The target is a bacterial VapC family toxin from a type II toxin-antitoxin system. Its binding site brings together helices, strands and loops, mostly from the two ends of the chain.

Target sequence: MKLLLDTHVFLWAMEGGGRLRPAAIELITDSSNDLFLSVISVWEIGIKTAIGKLRAPGDIEGGMRALGAAPVAMELPHALQAARLPLHHRDPFDRLIVAQAIVEQMPLVTRDHVLASYGVSIIAA

The starting binder is an antibody Fv: VH: QVQLQQSGPELVRPGASVKMSCKASGYTFTDYPIHWVKQRPGQALEWIGMISPLTGTITLNQKFRGKATLNVDKSSNTAYMQLSSLTSEDSAVYYCARQDLVLDYWGQGTTLTVSS VL: DIQMTQSPASLSASVGETVTITCRASENIYKYLTWYQQKQGKSPQLLVYNADELAEGVPSRFSGSGSGTQFSLKINSLQPEDFGGYFCQHVIKFPWTFGGGTKLEVK

Structure prediction before any mutation:
């Protein structure tokens, strides 16, 4: 399966997976799955770390390589889809990542069950 | 209390259409997708599809494309399903259910009988 | 589509007995399996999610287990209210699919 990891799931996997449920660990470590991380997640980490709202390791590219996660670039269809999503009280990074999951037809691996409200396929982390 | 109240039983002729409703209460309607499920006696439950009340996004099971149409009315907290070109194969109990990662609350079901 | 095979289709047992119902997936669904109870003429109710996590208010005599393609629902010390229908469902990807169900009847 092609799996889009949300930002926190990626960070928890980089920490060794102790904060992930066993099912999510098995899913992420299964070599038959192709893991993806949005470039929007990389930007989210940078911004939220700079303002003190997130703690993250300094080597994001190294973490992606270790997990085998490939980047998902931001493309015009992703931006157009994100612009159509209703404003919710949720984080704008979440809306962009959800839009990418919709356009790329990838399930989103997340613990934030509210994202399902947008109609995206969710796999529980 | 979370409740999904479905419309009453339907008796219809082959070839007709029917529209059934699922009224939500006890929670914020736009926060949770609504799914529809078909149950025939002696057969496995079938997932028809889901609709996001927030976005209007619909995902249908391929088996029900052209058969089922899903809609929501946010002002009345109600989901609707229309079934078209009815045959005896469509005689079943139809459930709506709320998604919170899984289907945590189900309606009481709507019985559809397609008579010949 | 992922096919769910549930067994047995029917099961007779007495109050106080322990029973096990099984569910097999046609491909790896990890632990993304849900169990429901459906009493005669009633709507389904959530029992177990993530293969082994009890839903709120579900008695501890219920337990789920399994991973990958093989799953079980165990009911220890059956109570009169436990008789009825049981079915599994995977939630890994659309379309979601259900097992054929198990009817648990009093002996």
């Amino acid at each position: 399966m092609k799996l889009l990891l949300d930002t926190h799931v990626f960070l928890w996997a980089m920490e060794g997976g102790g904060r992930l449920r066993p099912a999510a660990i098995e899913l992420i470590t299964d070599s038959s799955n192709d893991l993806f991380l949005s470039v929007i997640s990389v930007w989210e980490i940078g911004i939220k770390t700079a303002i003190g709202k997130l703690r993250a390791p300094g080597d994001i590219e190294g973490g992606m390589r270790a997990l085998g996660a490939a980047p998902v670039a931001m493309e015009l269809p992703h931006a157009l889809q994100a612009a159509r999503l209703p404003l919710h009280h949720r984080d704008p990074f979440d809306r962009l990542i959800v839009a990418q999951a919709i356009v790329e037809q990838m399930p989103l691996v997340t613990r934030d069950h509210v994202l399902a409200s947008y109609g995206v396929s969710i796999i529980a982390a | 209390q979370v409740q999904l109240q479905q419309s009453g039983p339907e008796l219809v002729r082959p070839g007709a259409s029917v529209k059934m409703s699922c009224k939500a209460s006890g929670y914020t309607f736009t926060d949770y997708p609504i799914h529809w499920v078909k149950q025939r006696p002696g057969q496995a439950l079938e997932w028809i599809g889901m609709i996001s009340p927030l976005t209007g996004t619909i995902t249908l099971n391929q088996k029900f494309r052209g058969k089922a149409t899903l809609n929501v009315d946010k002002s009345s907290n109600t989901a609707y399903m229309q079934l078209s070109s009815l045959t005896s194969e469509d005689s079943a109990v139809y459930y709506c259910a709320r998604q919170d990662l899984v289907l945590d609350y189900w309606g009481q079901g709507t019985t559809l009988t397609v008579s010949s | 589509d992922i096919q769910m095979t549930q067994s047995p289709a029917s099961l007779s047992a007495s109050v106080g007995e322990t029973v096990t119902i099984t569910c097999r997936a046609s491909e790896n669904i990890y632990k993304y399996l849900t169990w429901y109870q459906q009493k005669q003429g009633k709507s389904p109710q959530l029992l177990v999610y993530n293969a082994d996590e009890l839903a709120e208010g579900v008695p501890s005599r219920f337990s789920g287990s399994g991973s990958g393609t093989q799953f079980s629902l165990k009911i220890n010390s059956l109570q009169p209210e436990d008789f009825g229908g049981y079915f599994c469902q995977h939630v890994i990807k659309f379309p979601w699919t259900f097992g054929g169900g198990t009817k648990l009847e009093v002996k």

Binder residues are marked heavy or light, and numbering runs sequentially along each chain. Every verdict on binding, like every structure, comes from computation rather than measurement.

What happens with heavy Ser52Glu in CDR-H2 and light Tyr32Asn in CDR-L1? The pair is expected to reduce affinity greatly. At the start, heavy Ser52 hydrogen-bonds to the backbone of target Ser117, while light Tyr32 lies against target Ala23, Ile123 and Ala124 and bonds to the Ala124 backbone. The variant cannot be placed reliably, and either mutation could be responsible.

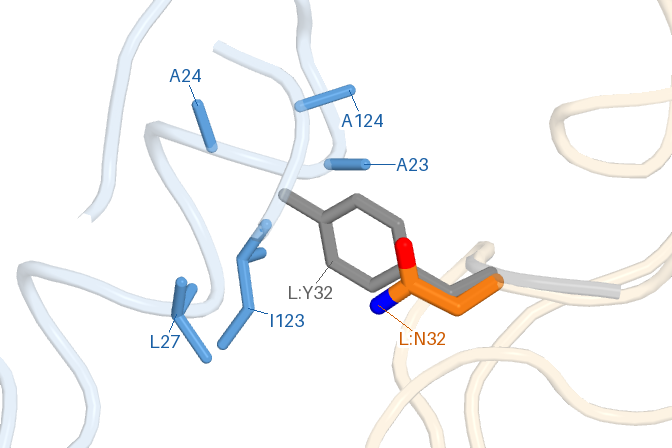
Light Tyr32Asn is laid onto the earlier pose near target Ala23, Ile123 and Ala124, with the old side chain gray, the new one orange and target residues blue. Here and below, any dashes link polar atoms that lie close in one sampled model; the text follows the consensus of the predictions, so the two can differ.

How does light Tyr30Leu in CDR-L1 fare? It is expected to reduce affinity sharply. The tyrosine rests against target Glu26, Leu27 and Asp30 and hydrogen-bonds to Asp30 and Asn33. No dependable pose emerges with leucine, which suggests that hydrophobic bulk cannot replace the ring and its hydroxyl.

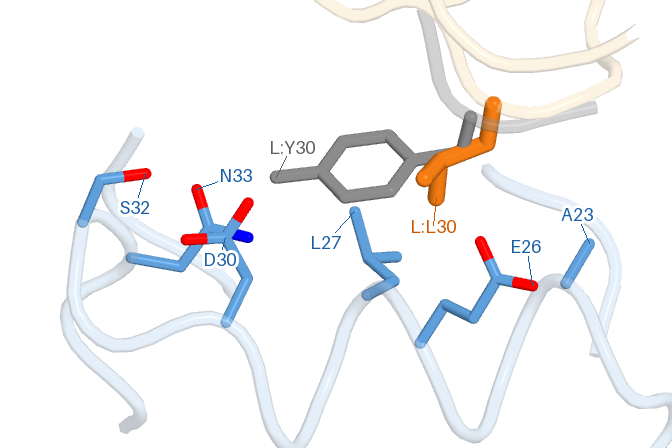
Light Tyr30Leu is shown beside target Leu27, Asp30 and Asn33.

What about heavy Ser52Ile with light Lys31Gln in CDR-L1? This step is expected to reduce affinity greatly. Isoleucine cannot make serine's hydrogen bond to target Ser117, and glutamine replaces a lysine that touches target Ala23. The lost bond is a plausible cause, but the pose is uncertain and neither mutation is isolated.

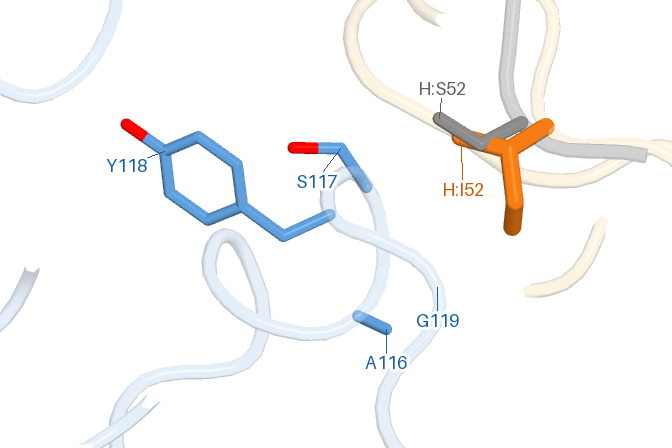
Heavy Ser52Ile is shown near target Ser117 and Tyr118.

What does heavy Pro33Tyr do in CDR-H1? It is expected to reduce affinity. Proline sits against target Ala116 and Ser117, whereas tyrosine meets target Arg21 and Pro22 in a different pose. The larger ring may not fit the original space.

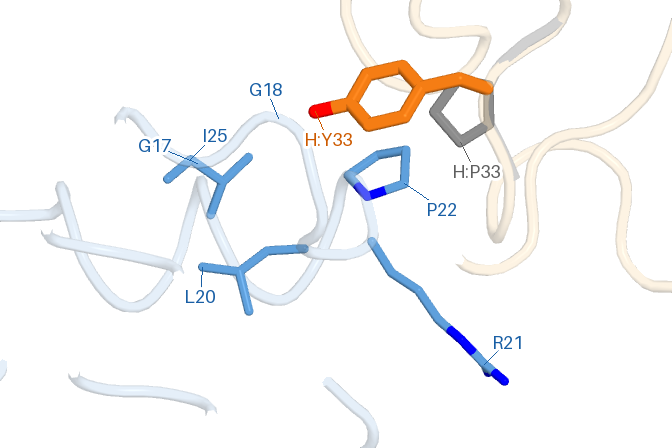
Heavy Pro33Tyr appears near target Arg21 and Pro22, with the earlier binder laid onto the variant's pose.

And heavy Thr55Ile in CDR-H2? This mutation is expected to reduce affinity substantially. Threonine contacts target Tyr118 and hydrogen-bonds to its backbone, while isoleucine leans on target Pro86. The pose shifts, separating heavy Pro33 from target Ser117, heavy Met50 from target Gly119, and heavy Asp100 from target His113. The hydroxyl probably helps hold the heavy chain in register.

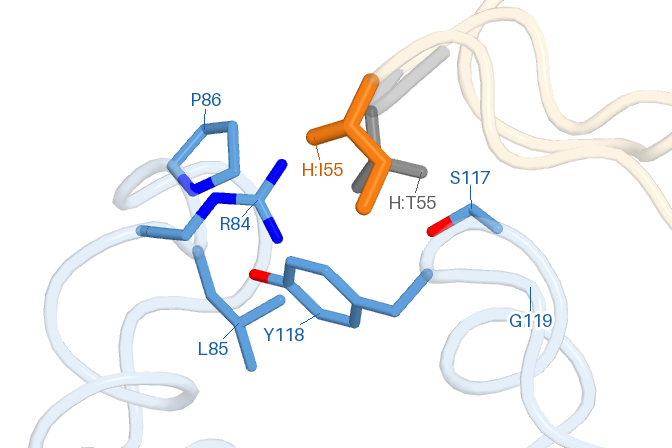
Heavy Thr55Ile is shown with target Pro86 and Tyr118.

What follows from light Tyr30Arg? Arginine is expected to reduce affinity greatly. A positive charge might seem suited to target Glu26 and Asp30, yet no reliable pose results. A flexible, charged side chain apparently cannot reproduce tyrosine's fit.

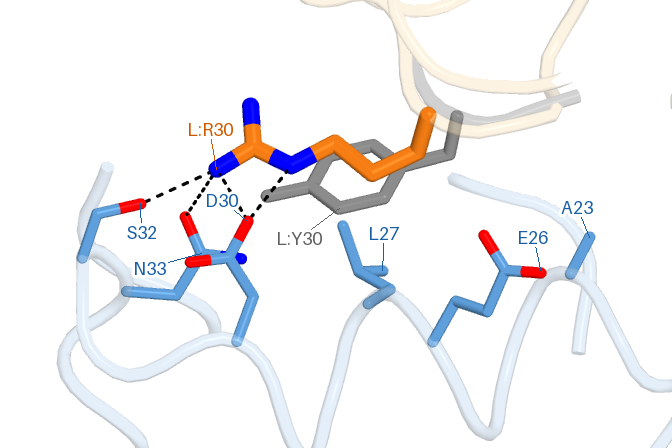
Light Tyr30Arg is shown near target Glu26 and Asp30.

How does light Tyr30Ala compare? It too is expected to reduce affinity steeply. The binder's placement is uncertain, but a methyl group cannot hydrogen-bond to target Asp30 or Asn33 and would probably leave target Leu27 less covered.

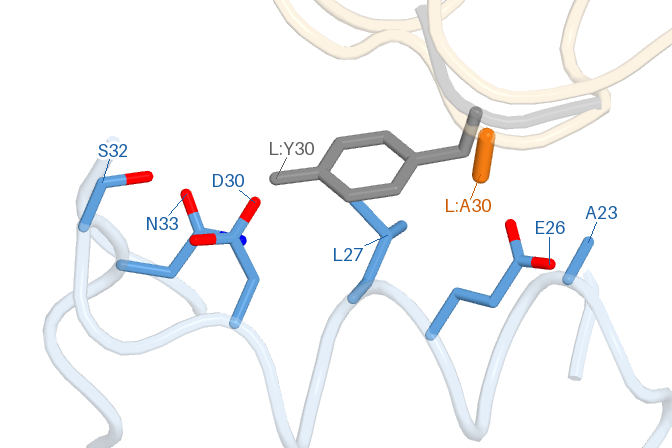
Light Tyr30Ala is drawn with target Leu27, Asp30 and Asn33.

What comes of heavy Leu101Ile in CDR-H3 with light Phe94Trp in CDR-L3? Together they are expected to enhance affinity, and this variant replaces the start as the running best. Heavy residue 101 trades contact with target Ala124 for target His113, which neighbouring heavy Asp100 already engages. Light residue 94 rests on target Ser121 with either ring. Isoleucine's branching may fit better, though this step cannot divide the credit.

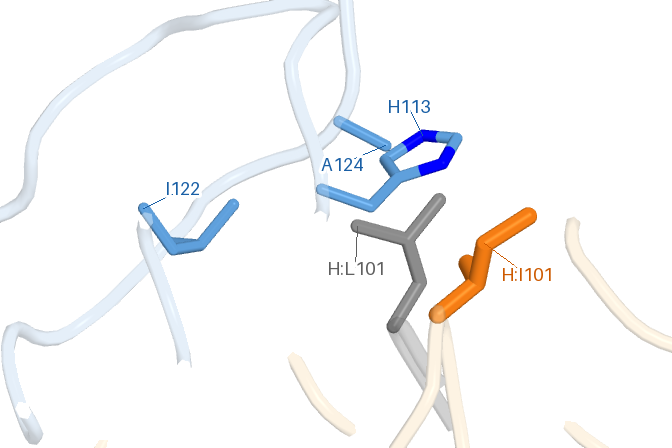
Heavy Leu101Ile is shown with target His113, Ile122 and Ala124.

What if heavy Gln99Arg in CDR-H3 accompanies light Tyr30Trp? Relative to the running best, they are expected to reduce affinity greatly. The glutamine only grazes target Ala116, while tryptophan enlarges the ring facing target Asp30 and Asn33 and lacks the hydroxyl. Aromatic character alone may be insufficient, but no trustworthy pose is available, and the arginine could also contribute.

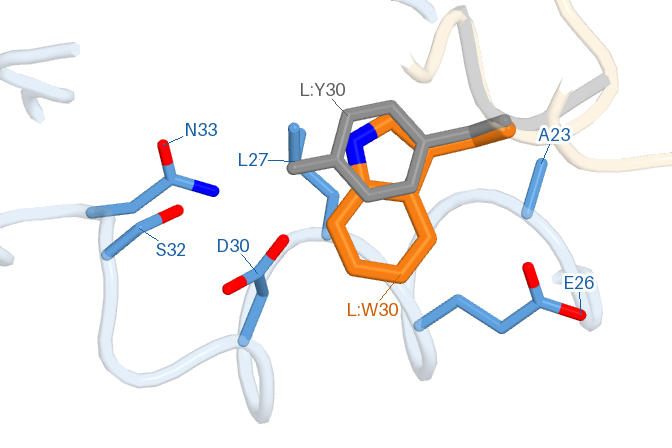
Light Tyr30Trp is laid onto the earlier pose near target Leu27, Asp30 and Asn33.

How do heavy Thr30Ser in CDR-H1 and light Tyr32Arg fare? The combination is expected to reduce affinity severely. The threonine merely brushes target His88 and Ser117, whereas the tyrosine spans target Ala23, Ile123 and Ala124. Putting a charge on that nonpolar patch seems the likelier cause, although paired mutations and an unresolved pose leave this open.

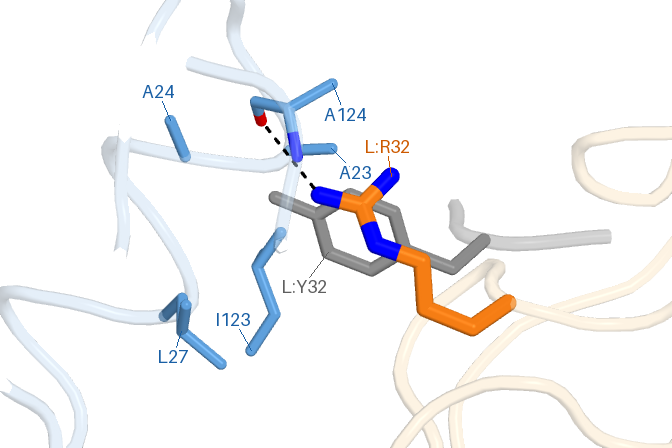
Light Tyr32Arg is shown beside target Ala23, Ile123 and Ala124.

What is the effect of heavy Tyr32Glu in CDR-H1 with heavy Ile101Phe? These are expected to reduce affinity greatly. Beforehand, the tyrosine skims target Ser117 and the isoleucine contacts target His113. The variant sits differently, with glutamate forming a salt bridge to target Arg19 and phenylalanine against target Arg55, Ala56 and Pro57. The new contacts apparently do not compensate for leaving the earlier arrangement.

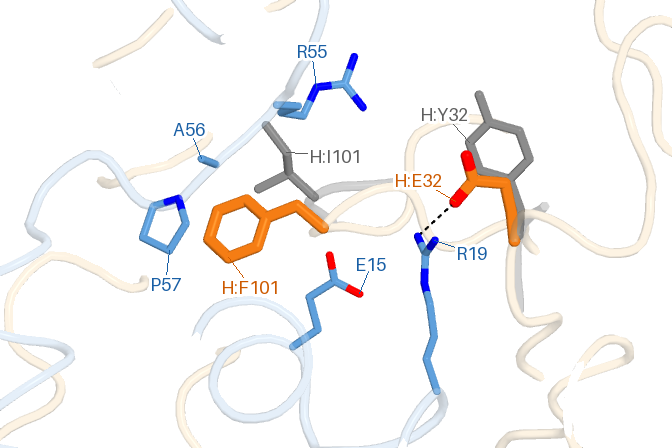
Heavy Ile101Phe and heavy Tyr32Glu appear near target Arg19, Arg55 and Pro57, with the earlier binder laid onto the variant's pose.

Where does light Lys31Gly lead? It is expected to enhance affinity and joins the running best. Glycine gives up most of lysine's contact with target Ala23, but neighbouring light Tyr32 gains a hydrogen bond to the backbone of target Ala24. Removing the side chain may let the loop settle more favorably against this helix.

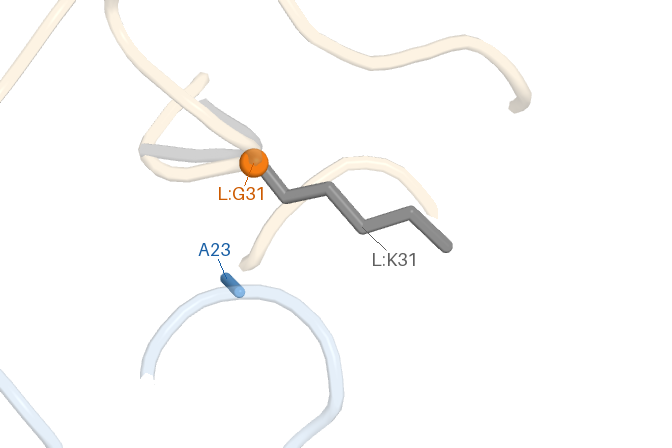
Light Lys31Gly is shown next to target Ala23.

What does the reversion light Trp94Phe do? It is expected to leave affinity about unchanged, and the running best keeps tryptophan. Both rings lie against target Ser121. This suggests that heavy Leu101Ile supplies most of the earlier pair's gain, though light Gly31 is now present too.

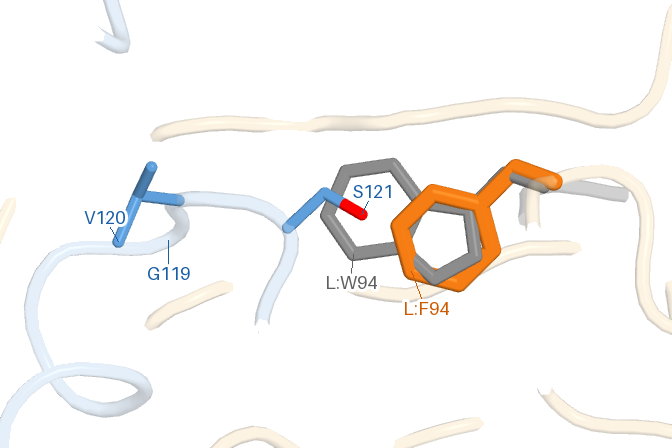
Light Trp94Phe is drawn with target Gly119, Val120 and Ser121.

How about heavy Leu54Glu in CDR-H2? Glutamate is expected to reduce affinity sharply. Leucine nestles among target Pro86, His88, Ser117 and Tyr118. Glutamate adds a hydrogen bond to target Ser117 but loses the His88 contact, and light Tyr32 loses its bond to target Ala24. Partly burying a charge probably costs more than the new bond returns.

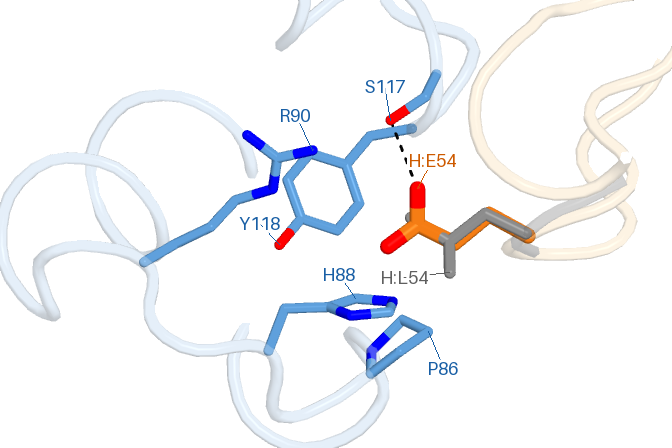
Heavy Leu54Glu is shown among target Pro86, His88, Ser117 and Tyr118.

What results from light Tyr30Glu with light Ile92Val in CDR-L3? This step is expected to reduce affinity greatly. Glutamate touches target Leu27 and bonds to its backbone, but forfeits tyrosine's hydrogen bonds and brings negative charge close to target Glu26 and Asp30. The shorter valine scarcely reaches target Met1 and Ile123, which isoleucine covers. Repulsion and looser packing may both matter, despite a new contact between light Tyr32 and target Leu27.

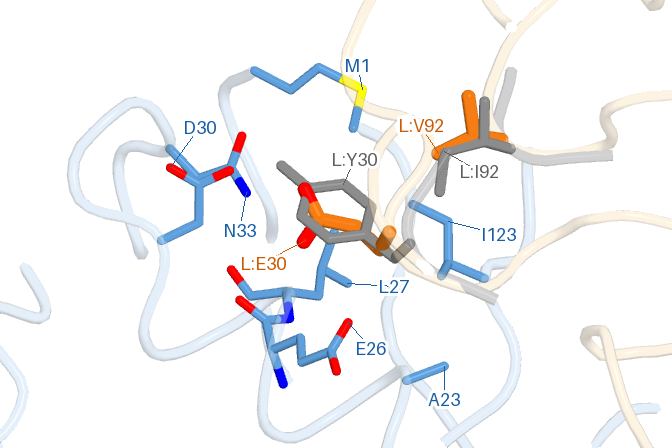
Light Tyr30Glu and light Ile92Val are shown with target Met1, Glu26, Leu27, Asp30 and Ile123.

The best design overall carries heavy Leu101Ile, light Lys31Gly and light Phe94Trp, which together are expected to enhance affinity greatly over the start. Its interface is predicted with confidence.

Final sequence: VH: QVQLQQSGPELVRPGASVKMSCKASGYTFTDYPIHWVKQRPGQALEWIGMISPLTGTITLNQKFRGKATLNVDKSSNTAYMQLSSLTSEDSAVYYCARQDIVLDYWGQGTTLTVSS VL: DIQMTQSPASLSASVGETVTITCRASENIYGYLTWYQQKQGKSPQLLVYNADELAEGVPSRFSGSGSGTQFSLKINSLQPEDFGGYFCQHVIKWPWTFGGGTKLEVK

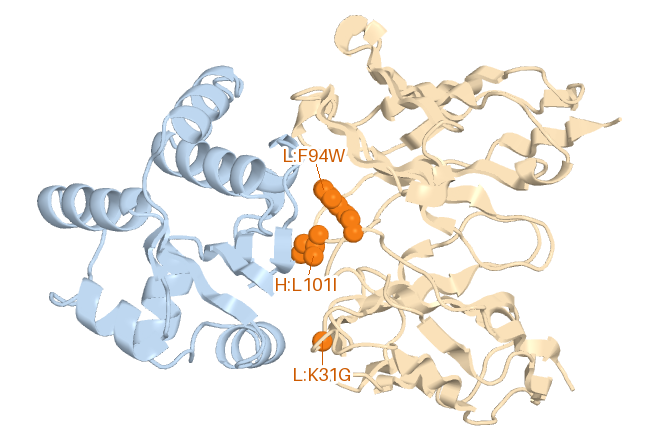
The whole complex shows the target in pale blue and the binder in pale orange, with side chains that differ from the start as orange spheres.

On the light chain, the predictions favor tyrosine at position 30, where a ring covers the helix around target Leu27 and a hydroxyl can reach target Asp30 and Asn33. Every variant replacing it fares far worse. They also favor light Tyr32 and Ile92 over the nonpolar surface around target Ile123, though that evidence comes from paired mutations. Glycine suits light position 31, and either phenylalanine or tryptophan serves at light 94.

On the heavy chain, the favored designs keep small hydroxyl side chains at 52 and 55 for the backbone of target Ser117 and Tyr118, with firmer evidence for 55. They also have compact proline at heavy 33, nonpolar leucine at heavy 54, and isoleucine at heavy 101 against target His113. The predictions argue against a large ring at heavy 33, negative charge at heavy 54 or light 30, and trading a hydrogen-bonding hydroxyl for hydrophobic bulk.